# Fitting a nanobody to a mixed surface on UreE

A surface that mixes greasy side chains, charges and exposed backbone sets a binder several chemical tasks at once. It has to cover the nonpolar groups while replacing the hydrogen bonds that polar groups lose when water leaves. The site here, on urease accessory protein UreE from Chamaesiphon, is such a surface.

The target sequence is: MSNDSSSTTAIAIDRKLDRHHHSSSPLLLWLTAEERTRSRHHFITADGTPVSLQLPRGTVLVDGDLLGSETTGVVVKVAAKPEPVLTVTSENAIDLLRAAYHLGNRHVSLEIAPTYLRLTPDSVLERMLVQLGDLQVVAEIAPFSPQGGAYRHQH

The starting nanobody is: QVQLVESGGGSVQAGGSLRLSCAASGKINPHMFMGWFRQAPGKEREGVAALALASGRTYYADSVKGRFTVSLDNAKNTVYLQMNSLKPEDTALYYCAAYFASSGSWWDLGGAAYWGQGTQVTVSA

The two are predicted to dock like this:
């Protein structure tokens, strides 16, 4: 029986590395958009290696980030894990812009791309999007990278 | 799109053996886990055994260690669960899943998973 310990022996990952940092064998860490907001948390890599993120509080990770360990030299690469999303497309760019405006008014966490929008599935928002007309709204499993850095109204 | 088809379930007496098969079609991301989960009537679904495709590492629930073995046939894109020394408490609907296991433990799906339809295993006393 092959059994790699998944006990408390997790590799501490304590820093972001420069995006130009070269590593020939980074461990791959697949995280959802929500998981990428967790700067101090235990995860398991794609190859089954337990890691403990010990980054400064408030660190938000993005697809492609490289992370390192002071003590081991291990490099971890963050990848956006496919997750449930609504993907919105349209034949006309203006319809996507209008959809993004309405979703923004509702404070929806939104991925904005030249040819599509993505958001976490929500039946009320899905109905609203369909009612706007001339949109294709598809539930699917895909990477989700909502816009960051817009959250400035804290109490 | 990934499709998973389980086979090999059935009824056996306690102490018997069964081998479950899960044939995968479509493109499997080599960084996924493939594993077996089970759900008995009135109970929550639980992880049984899993294999990390990238490393070949295997994982087992404590209740099945030493009795069950998960293995992979890369040529057939098929994951097997060999179940030996079966007990009545192993009675459940067994599901194959392909998933990313990032949420702390090998049995925690955390996000989306591809599931088979399930195959019934019944172990009589």
């Amino acid at each position: 029986m092959s059994n790699d310990s998944s006990s408390t022996t997790a590799i501490a990952i304590d820093r972001k590395l420069d995006r130009h940092h070269h590593s020939s064998s980074p461990l791959l860490l697949w995280l959802t958009a929500e998981e990428r907001t967790r700067s101090r948390h235990h995860f398991i890599t794609a190859d089954g290696t337990p890691v403990s993120l010990q980054l400064p509080r408030g660190t938000v990770l993005v697809d492609g980030d490289l992370l390192g360990s002071e003590t081991t030299g291990v490099v971890v690469k963050v990848a956006a894990k496919p997750e449930p999303v609504l993907t919105v497309t349209s034949e006309n760019a203006i319809d996507l812009l209008r959809a993004a405006y309405h979703l923004g008014n509702r404070h929806v966490s939104l991925e904005i791309a030249p040819t599509y929008l993505r958001l976490t599935p929500d039946s009320v928002l899905e109905r609203m999007l369909v009612q706007l007309g001339d949109l294709q709204v598809v539930a699917e499993i895909a990477p989700f990278s909502p816009q960051g850095g817009a959250y400035r109204h804290q109490h | 799109q990934v499709q998973l088809v389980e086979s090999g379930g059935g009824s056996v007496q306690a102490g018997g053996s069964l081998r479950l098969s899960c044939a995968a079609s479509g493109k499997i991301n080599p960084h996924m886990f493939m594993g077996w989960f089970r759900q008995a009537p009135g109970k929550e679904r639980e992880g049984v055994a899993a294999l990390a495709l990238a490393s070949g590492r295997t994982y087992y629930a404590d209740s099945v260690k030493g009795r069950f073995t998960v293995s992979l046939d890369n040529a057939k894109n098929t994951v097997y669960l060999q179940m030996n020394s079966l007990k009545p408490e192993d009675t459940a609907l067994y599901y194959c899943a392909a998933y990313f296991a990032s949420s702390g433990s090998w049995w925690d799906l955390g996000g989306a998973a591809y599931w088979g339809q399930g195959t019934q295993v019944t172990v009589s006393a």

The structures and binding effects below are computed rather than measured, so they may be mistaken. Residues are numbered sequentially along each chain, without an antibody numbering scheme. Every mutation is in the nanobody, whose binding loops are CDR1, CDR2 and CDR3, and each mutant is made from the best design so far and compared with it.

## CDR3's far end and CDR1

Q: Gly111 only grazes target Lys81. Does the Gly111 to Ser mutant at least match the starting design?

A: Yes, it is predicted to bind about as well. Serine brushes target Thr32, Glu83 and Pro84, while nanobody Ser102 loses its backbone hydrogen bond to target Ile44. The light new contacts seem to add little, and Gly111 stays.

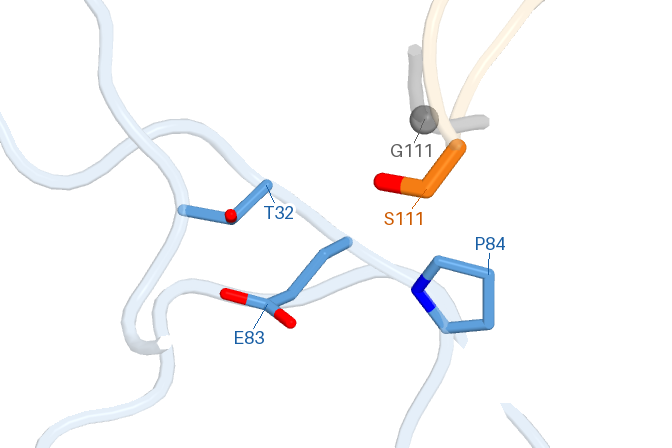
Gly111 to Ser, with the old residue in gray, the new in orange, and target Thr32, Glu83 and Pro84 in blue. These views use one predicted model apiece and draw its polar contacts as dashes; only those that persist from model to model count as bonds in the text.

Q: Ala112 rests against target Pro84 and Ile141. Does Ala112 to Pro make the nanobody bind more or less avidly?

A: Far less avidly, by prediction. The mutant has no reliable placement on the target. Proline restricts the backbone and removes its NH, which may disturb the shape of CDR3.

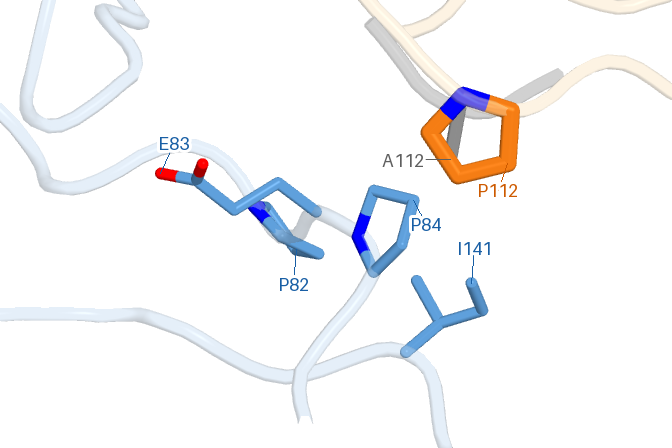
Ala112 to Pro beside target Pro82, Glu83, Pro84 and Ile141.

Q: In CDR1, Asn29 just reaches target Trp30. Does the Asn29 to His mutant outperform the best design so far?

A: Yes, it is predicted to bind better, and His29 is carried forward. The histidine lies against target Trp30, which also gains a hydrogen bond from nanobody His31, while nanobody Arg57 settles against target Gly48. A flat imidazole probably covers the tryptophan ring better than a small amide does.

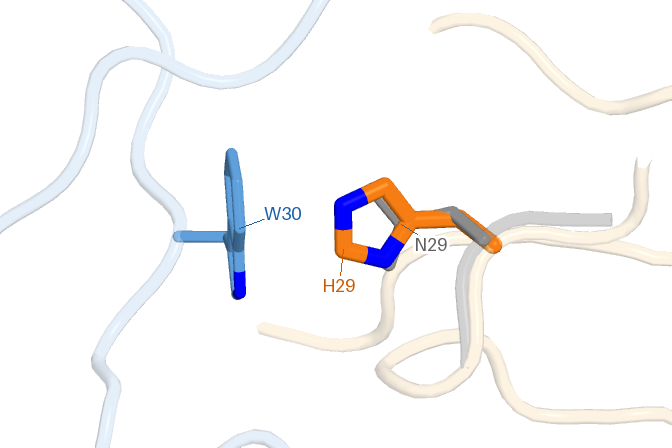
Asn29 to His beside target Trp30.

Q: Ala112 still sits against target Pro84 and Ile141. Is Ala112 to Gln expected to raise or reduce affinity?

A: It is expected to reduce it sharply, and no dependable bound structure emerges. Since proline and glutamine both fare badly, this spot may have room for little more than a methyl group.

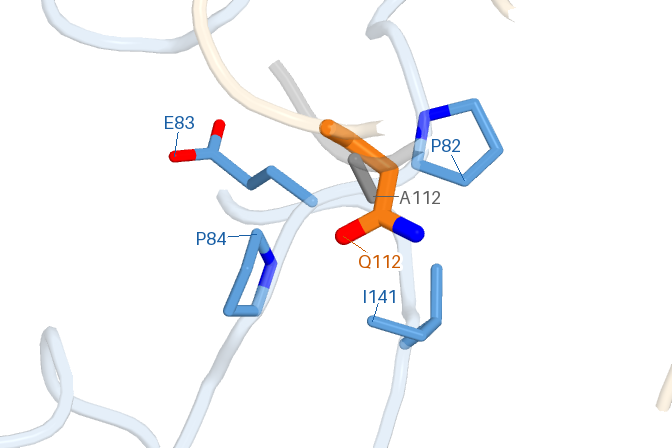
Ala112 to Gln with target Pro82, Glu83, Pro84 and Ile141.

## CDR2 and the middle of CDR3

Q: Ala54 in CDR2 leans on target Asp47. What is the predicted effect of Ala54 to Lys on binding?

A: Decline, and a large one. Lysine beside aspartate might suggest a salt bridge, but the complex cannot be modelled with confidence. The long, charged chain may be hard to accommodate so close to the target loop.

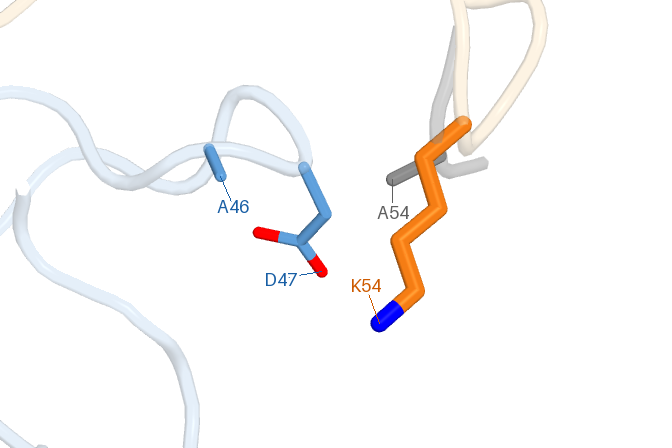
Ala54 to Lys near target Ala46 and Asp47.

Q: Phe100 in CDR3 nestles against target Trp30, Lys81 and Pro82, and its backbone hydrogen-bonds to that lysine. Is the Phe100 to Leu mutant at least as good as the best design so far?

A: No, its predicted binding falls short. Leucine keeps the contacts with target Trp30 and Lys81 but loses Pro82. Nanobody His29 also loses its packing on that tryptophan and His31 its hydrogen bond, although nanobody Phe33 gains contact with target Gly48. The phenyl ring may both fill this patch and help hold CDR1 against it.

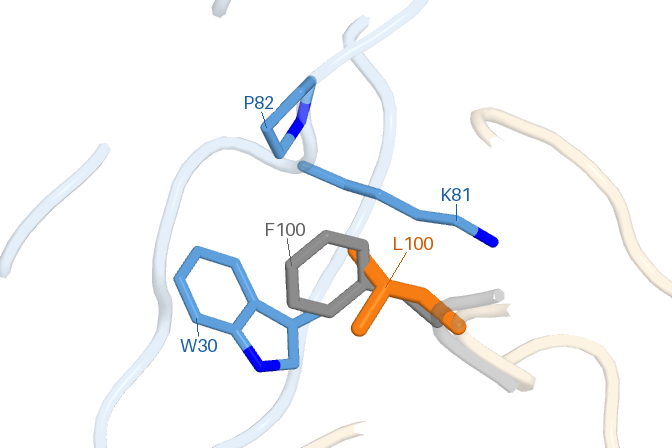
Phe100 to Leu among target Trp30, Lys81 and Pro82.

Q: In the best design so far, Ser103 lightly touches target Glu35, Arg38, His41, His42 and Phe43. Does the Ser103 to Thr mutant bind more or less avidly?

A: Less avidly, in the prediction. Threonine hydrogen-bonds to target Glu35, so the contacts do not readily explain the loss. Its branched side chain may suit the loop less well.

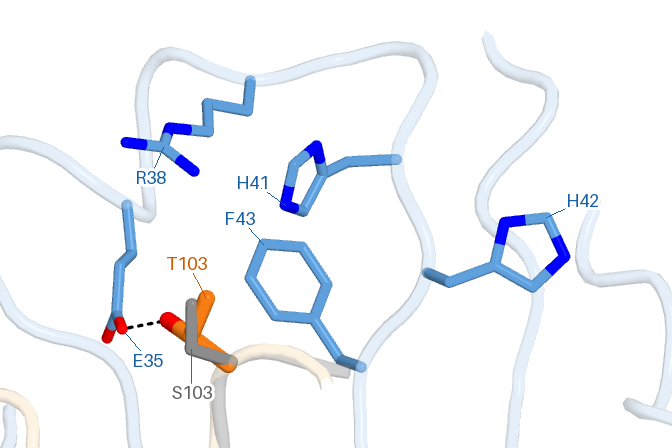
Ser103 to Thr with target Glu35, Arg38, His41, His42 and Phe43.

Q: Ala52 skims the target loop of Ala46, Asp47 and Gly48. Does the Ala52 to Leu mutant outperform the best design so far?

A: No, it is predicted to underperform badly, with no convincing bound arrangement. Where even alanine reaches the target, leucine probably crowds the two proteins apart.

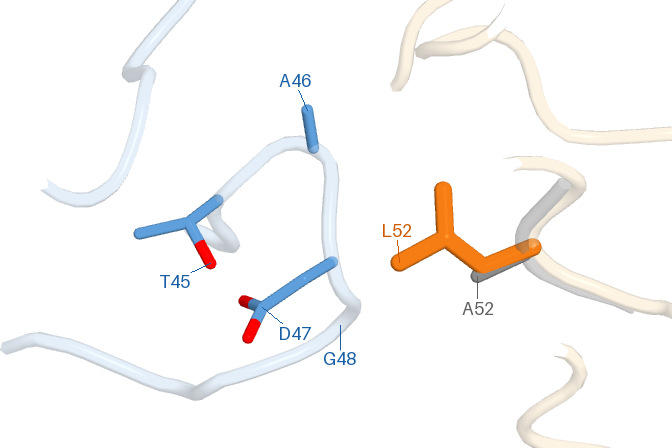
Ala52 to Leu, laid onto the earlier design's pose, with target Thr45, Ala46, Asp47 and Gly48.

Q: Gly104 makes a backbone-to-backbone hydrogen bond with target His42. Should Gly104 to Tyr enhance or reduce affinity?

A: A large reduction is expected, and the mutant's position on the target is uncertain. The backbone pairing may need glycine's flexibility, or may leave no space for a ring.

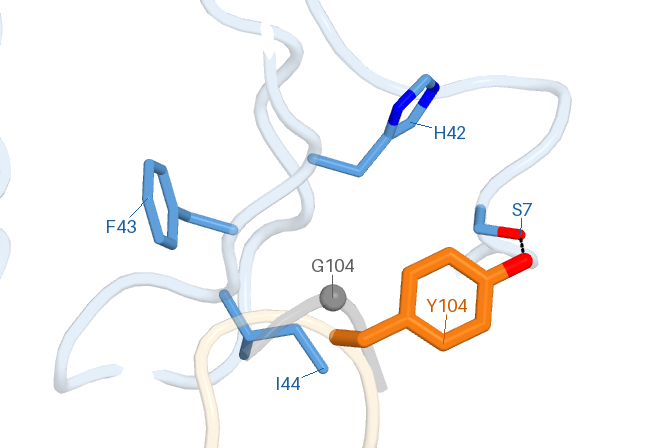
Gly104 to Tyr near target Ser7, His42, Phe43 and Ile44.

Q: Thr58 makes glancing contact with target Ser5. What verdict describes the computed binding change for Thr58 to Trp?

A: None, or near enough, so Thr58 stays. Tryptophan lies against target Asn3 and Asp4 and pairs its backbone with target Ser5, which nanobody Tyr59 now also contacts. This end of the target may be mobile, so that pinning it down costs about as much as the contacts return.

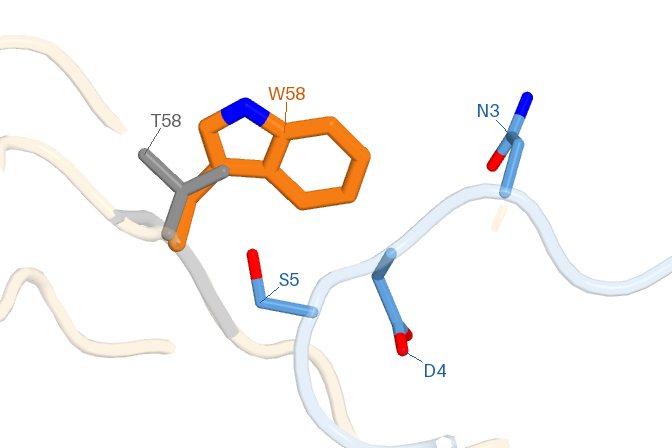
Thr58 to Trp beside target Asn3, Asp4 and Ser5.

Q: Ser102 hydrogen-bonds to target Glu35 and Lys81 and pairs its backbone with target Ile44. Does the Ser102 to Thr mutant hold its own against the best design so far?

A: No, it is predicted to fall far short, and no trustworthy complex results. Threonine retains a hydroxyl, so the likely trouble is its extra methyl intruding on closely spaced hydrogen bonds.

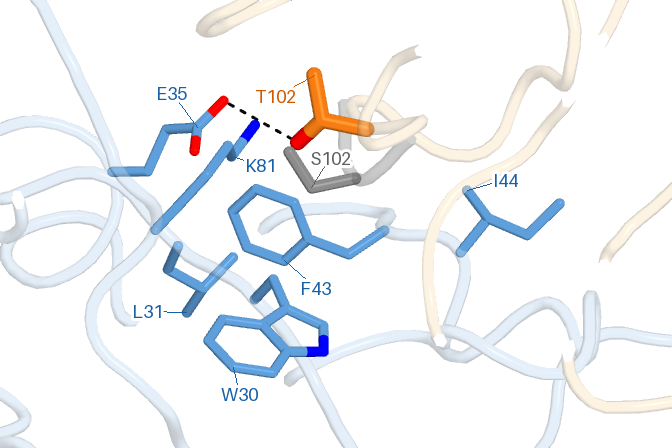
Ser102 to Thr among target Trp30, Leu31, Glu35, Phe43, Ile44 and Lys81.

## The second half of CDR3 and the CDR2 contact patch

Q: Tyr114 has no consistent contact with the target. Does Tyr114 to His make binding more or less avid?

A: Binding is predicted to be about equally avid, and Tyr114 stays. Histidine makes no lasting contact either, which probably explains the tolerance, though nanobody Phe100 loses its backbone hydrogen bond to target Lys81.

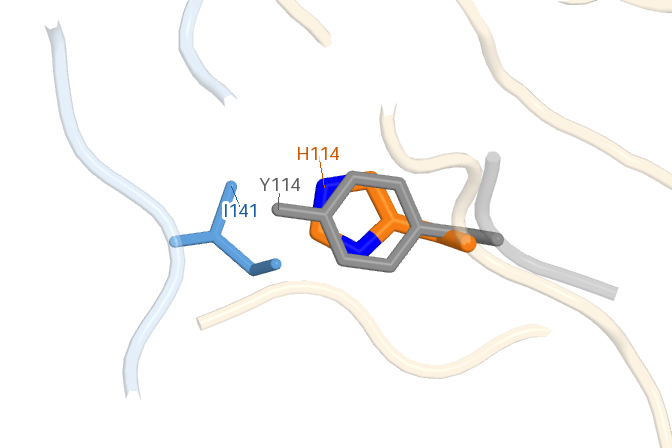
Tyr114 to His with target Ile141.

Q: Arg57 lies against target Gly48 and hydrogen-bonds to its backbone and to target Thr49. Does the Arg57 to Lys mutant outperform the best design so far?

A: No, the two are predicted to perform alike, and Arg57 stays. Lysine only brushes target Asp47 and Gly48. The lost hydrogen bonds seem to cost little, perhaps because a positive charge remains near the aspartate.

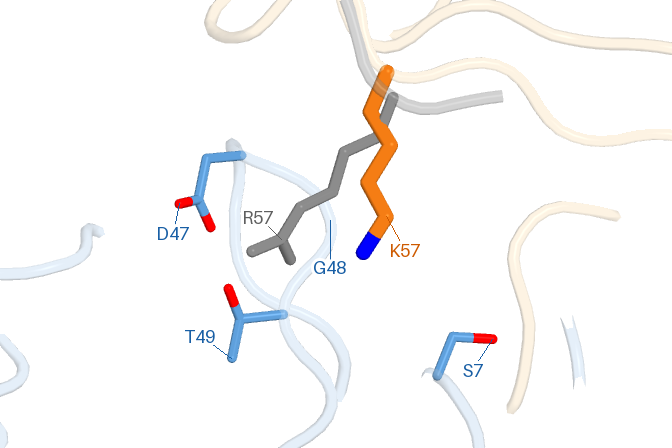
Arg57 to Lys near target Ser7, Asp47, Gly48 and Thr49.

Q: Gly110 sits just within reach of target Thr32, Glu35 and Lys81. Is Gly110 to Leu expected to strengthen or weaken binding?

A: It is expected to weaken it greatly, leaving no clear binding mode. Leucine may force nonpolar bulk among polar groups, or prevent a turn that glycine allows.

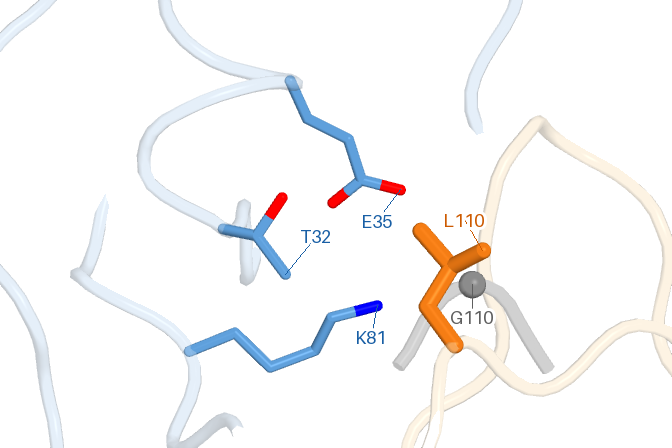
Gly110 to Leu beside target Thr32, Glu35 and Lys81.

Q: Arg57 still hydrogen-bonds to target Gly48 and Thr49. What does Arg57 to Ile bring for predicted binding?

A: Decline. Isoleucine merely grazes target Asp47. Lysine gives up the same hydrogen bonds without a clear penalty, which suggests that a long, positively charged side chain is what matters here.

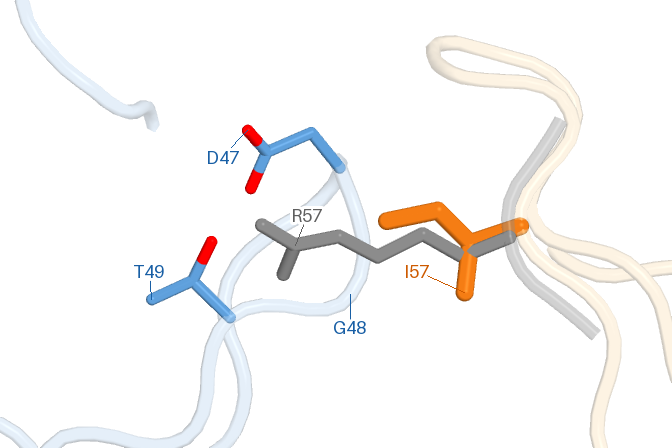
Arg57 to Ile with target Asp47, Gly48 and Thr49.

Q: Ala54 rests on target Asp47. Does the Ala54 to Val mutant at least equal the best design so far?

A: Yes, it roughly matches it in predicted binding, though Ala54 stays. Valine contacts both target Ala46 and Asp47 with no evident gain. The position seems to accept a compact nonpolar group much more readily than lysine's length and charge.

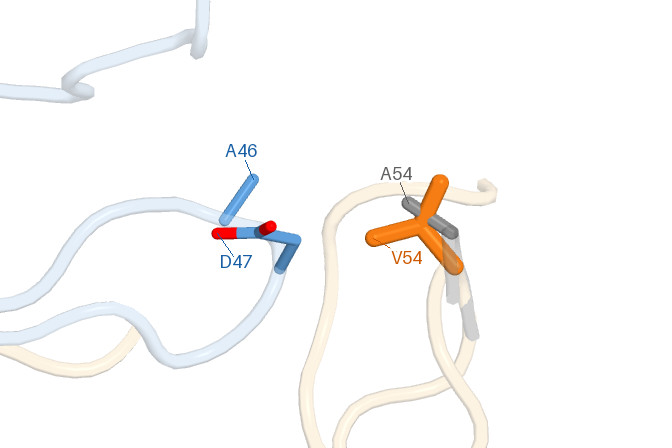
Ala54 to Val beside target Ala46 and Asp47.

Q: Trp107 in CDR3 makes no persistent contact with the target. Does the Trp107 to Phe mutant bind more or less avidly?

A: Far more avidly, by prediction, and Phe107 is kept. Phenylalanine makes no persistent contact either, but the interface shifts. Nanobody Ala101 and Trp106 now press against target Ile44, while nanobody Phe33 leaves it. Nanobody Arg57 gains a salt bridge to target Asp47 and loses its hydrogen bond to target Gly48, and nanobody Ala54 no longer rests on that aspartate. The effect appears indirect: a smaller ring may let CDR3 settle more snugly on the target.

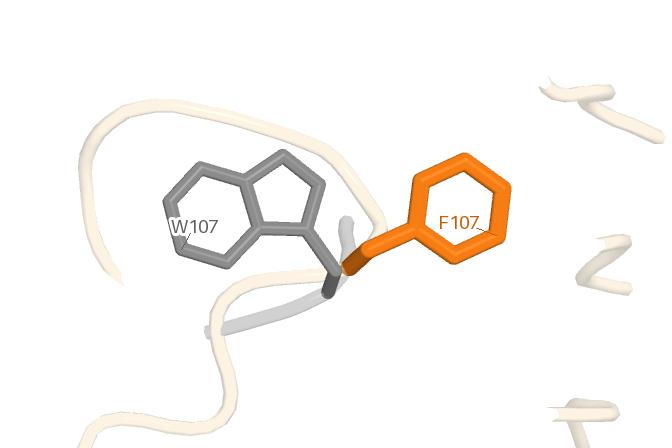
Trp107 to Phe, with no target residue close enough to be drawn.

## The whole interface

The best design overall carries Asn29 to His and Trp107 to Phe. It is predicted to bind far better than the start, and its modelled interface is moderately confident.

Its sequence is: QVQLVESGGGSVQAGGSLRLSCAASGKIHPHMFMGWFRQAPGKEREGVAALALASGRTYYADSVKGRFTVSLDNAKNTVYLQMNSLKPEDTALYYCAAYFASSGSWFDLGGAAYWGQGTQVTVSA

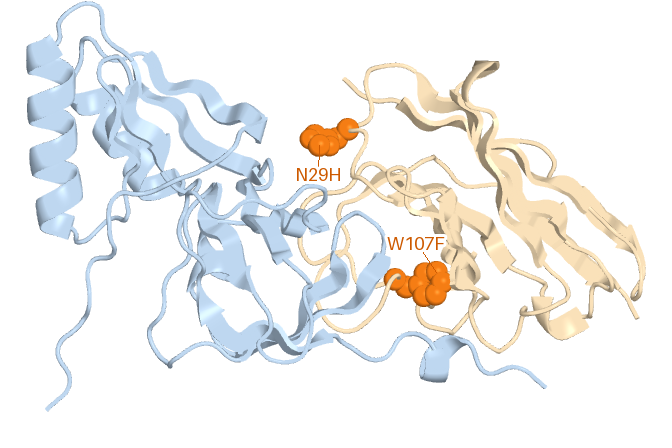
The final complex, with the target in pale blue, the nanobody in pale orange, and the changed side chains, His29 and Phe107, as orange spheres.

## What this target wants

Around target Trp30, the predictions favor rings: histidines at nanobody positions 29 and 31, and phenylalanine over leucine at 100. Along target Glu35 and the strand from His41 to Ile44, they favor small residues, with the nanobody's Ser102 and Ser103 supplying hydrogen bonds and glycine retained at 104. Nanobody Ala101 and Trp106 cover target Ile44 when position 107 is phenylalanine, so residues outside the contact surface deserve attention too.

From target Asp47 to Thr49, the modelled interface uses hydrogen bonds from nanobody Ser55 and Tyr59 and favors a positive side chain at 57. Nearby, alanine suits nanobody position 52, and alanine or valine suits 54.

The predictions argue against added bulk at nanobody positions 52, 104 and 110, lysine at 54, isoleucine at 57, and proline or glutamine at 112. Even one extra methyl is unfavorable at 102 or 103, while extra contact with the target's N-terminal end brings no clear predicted gain.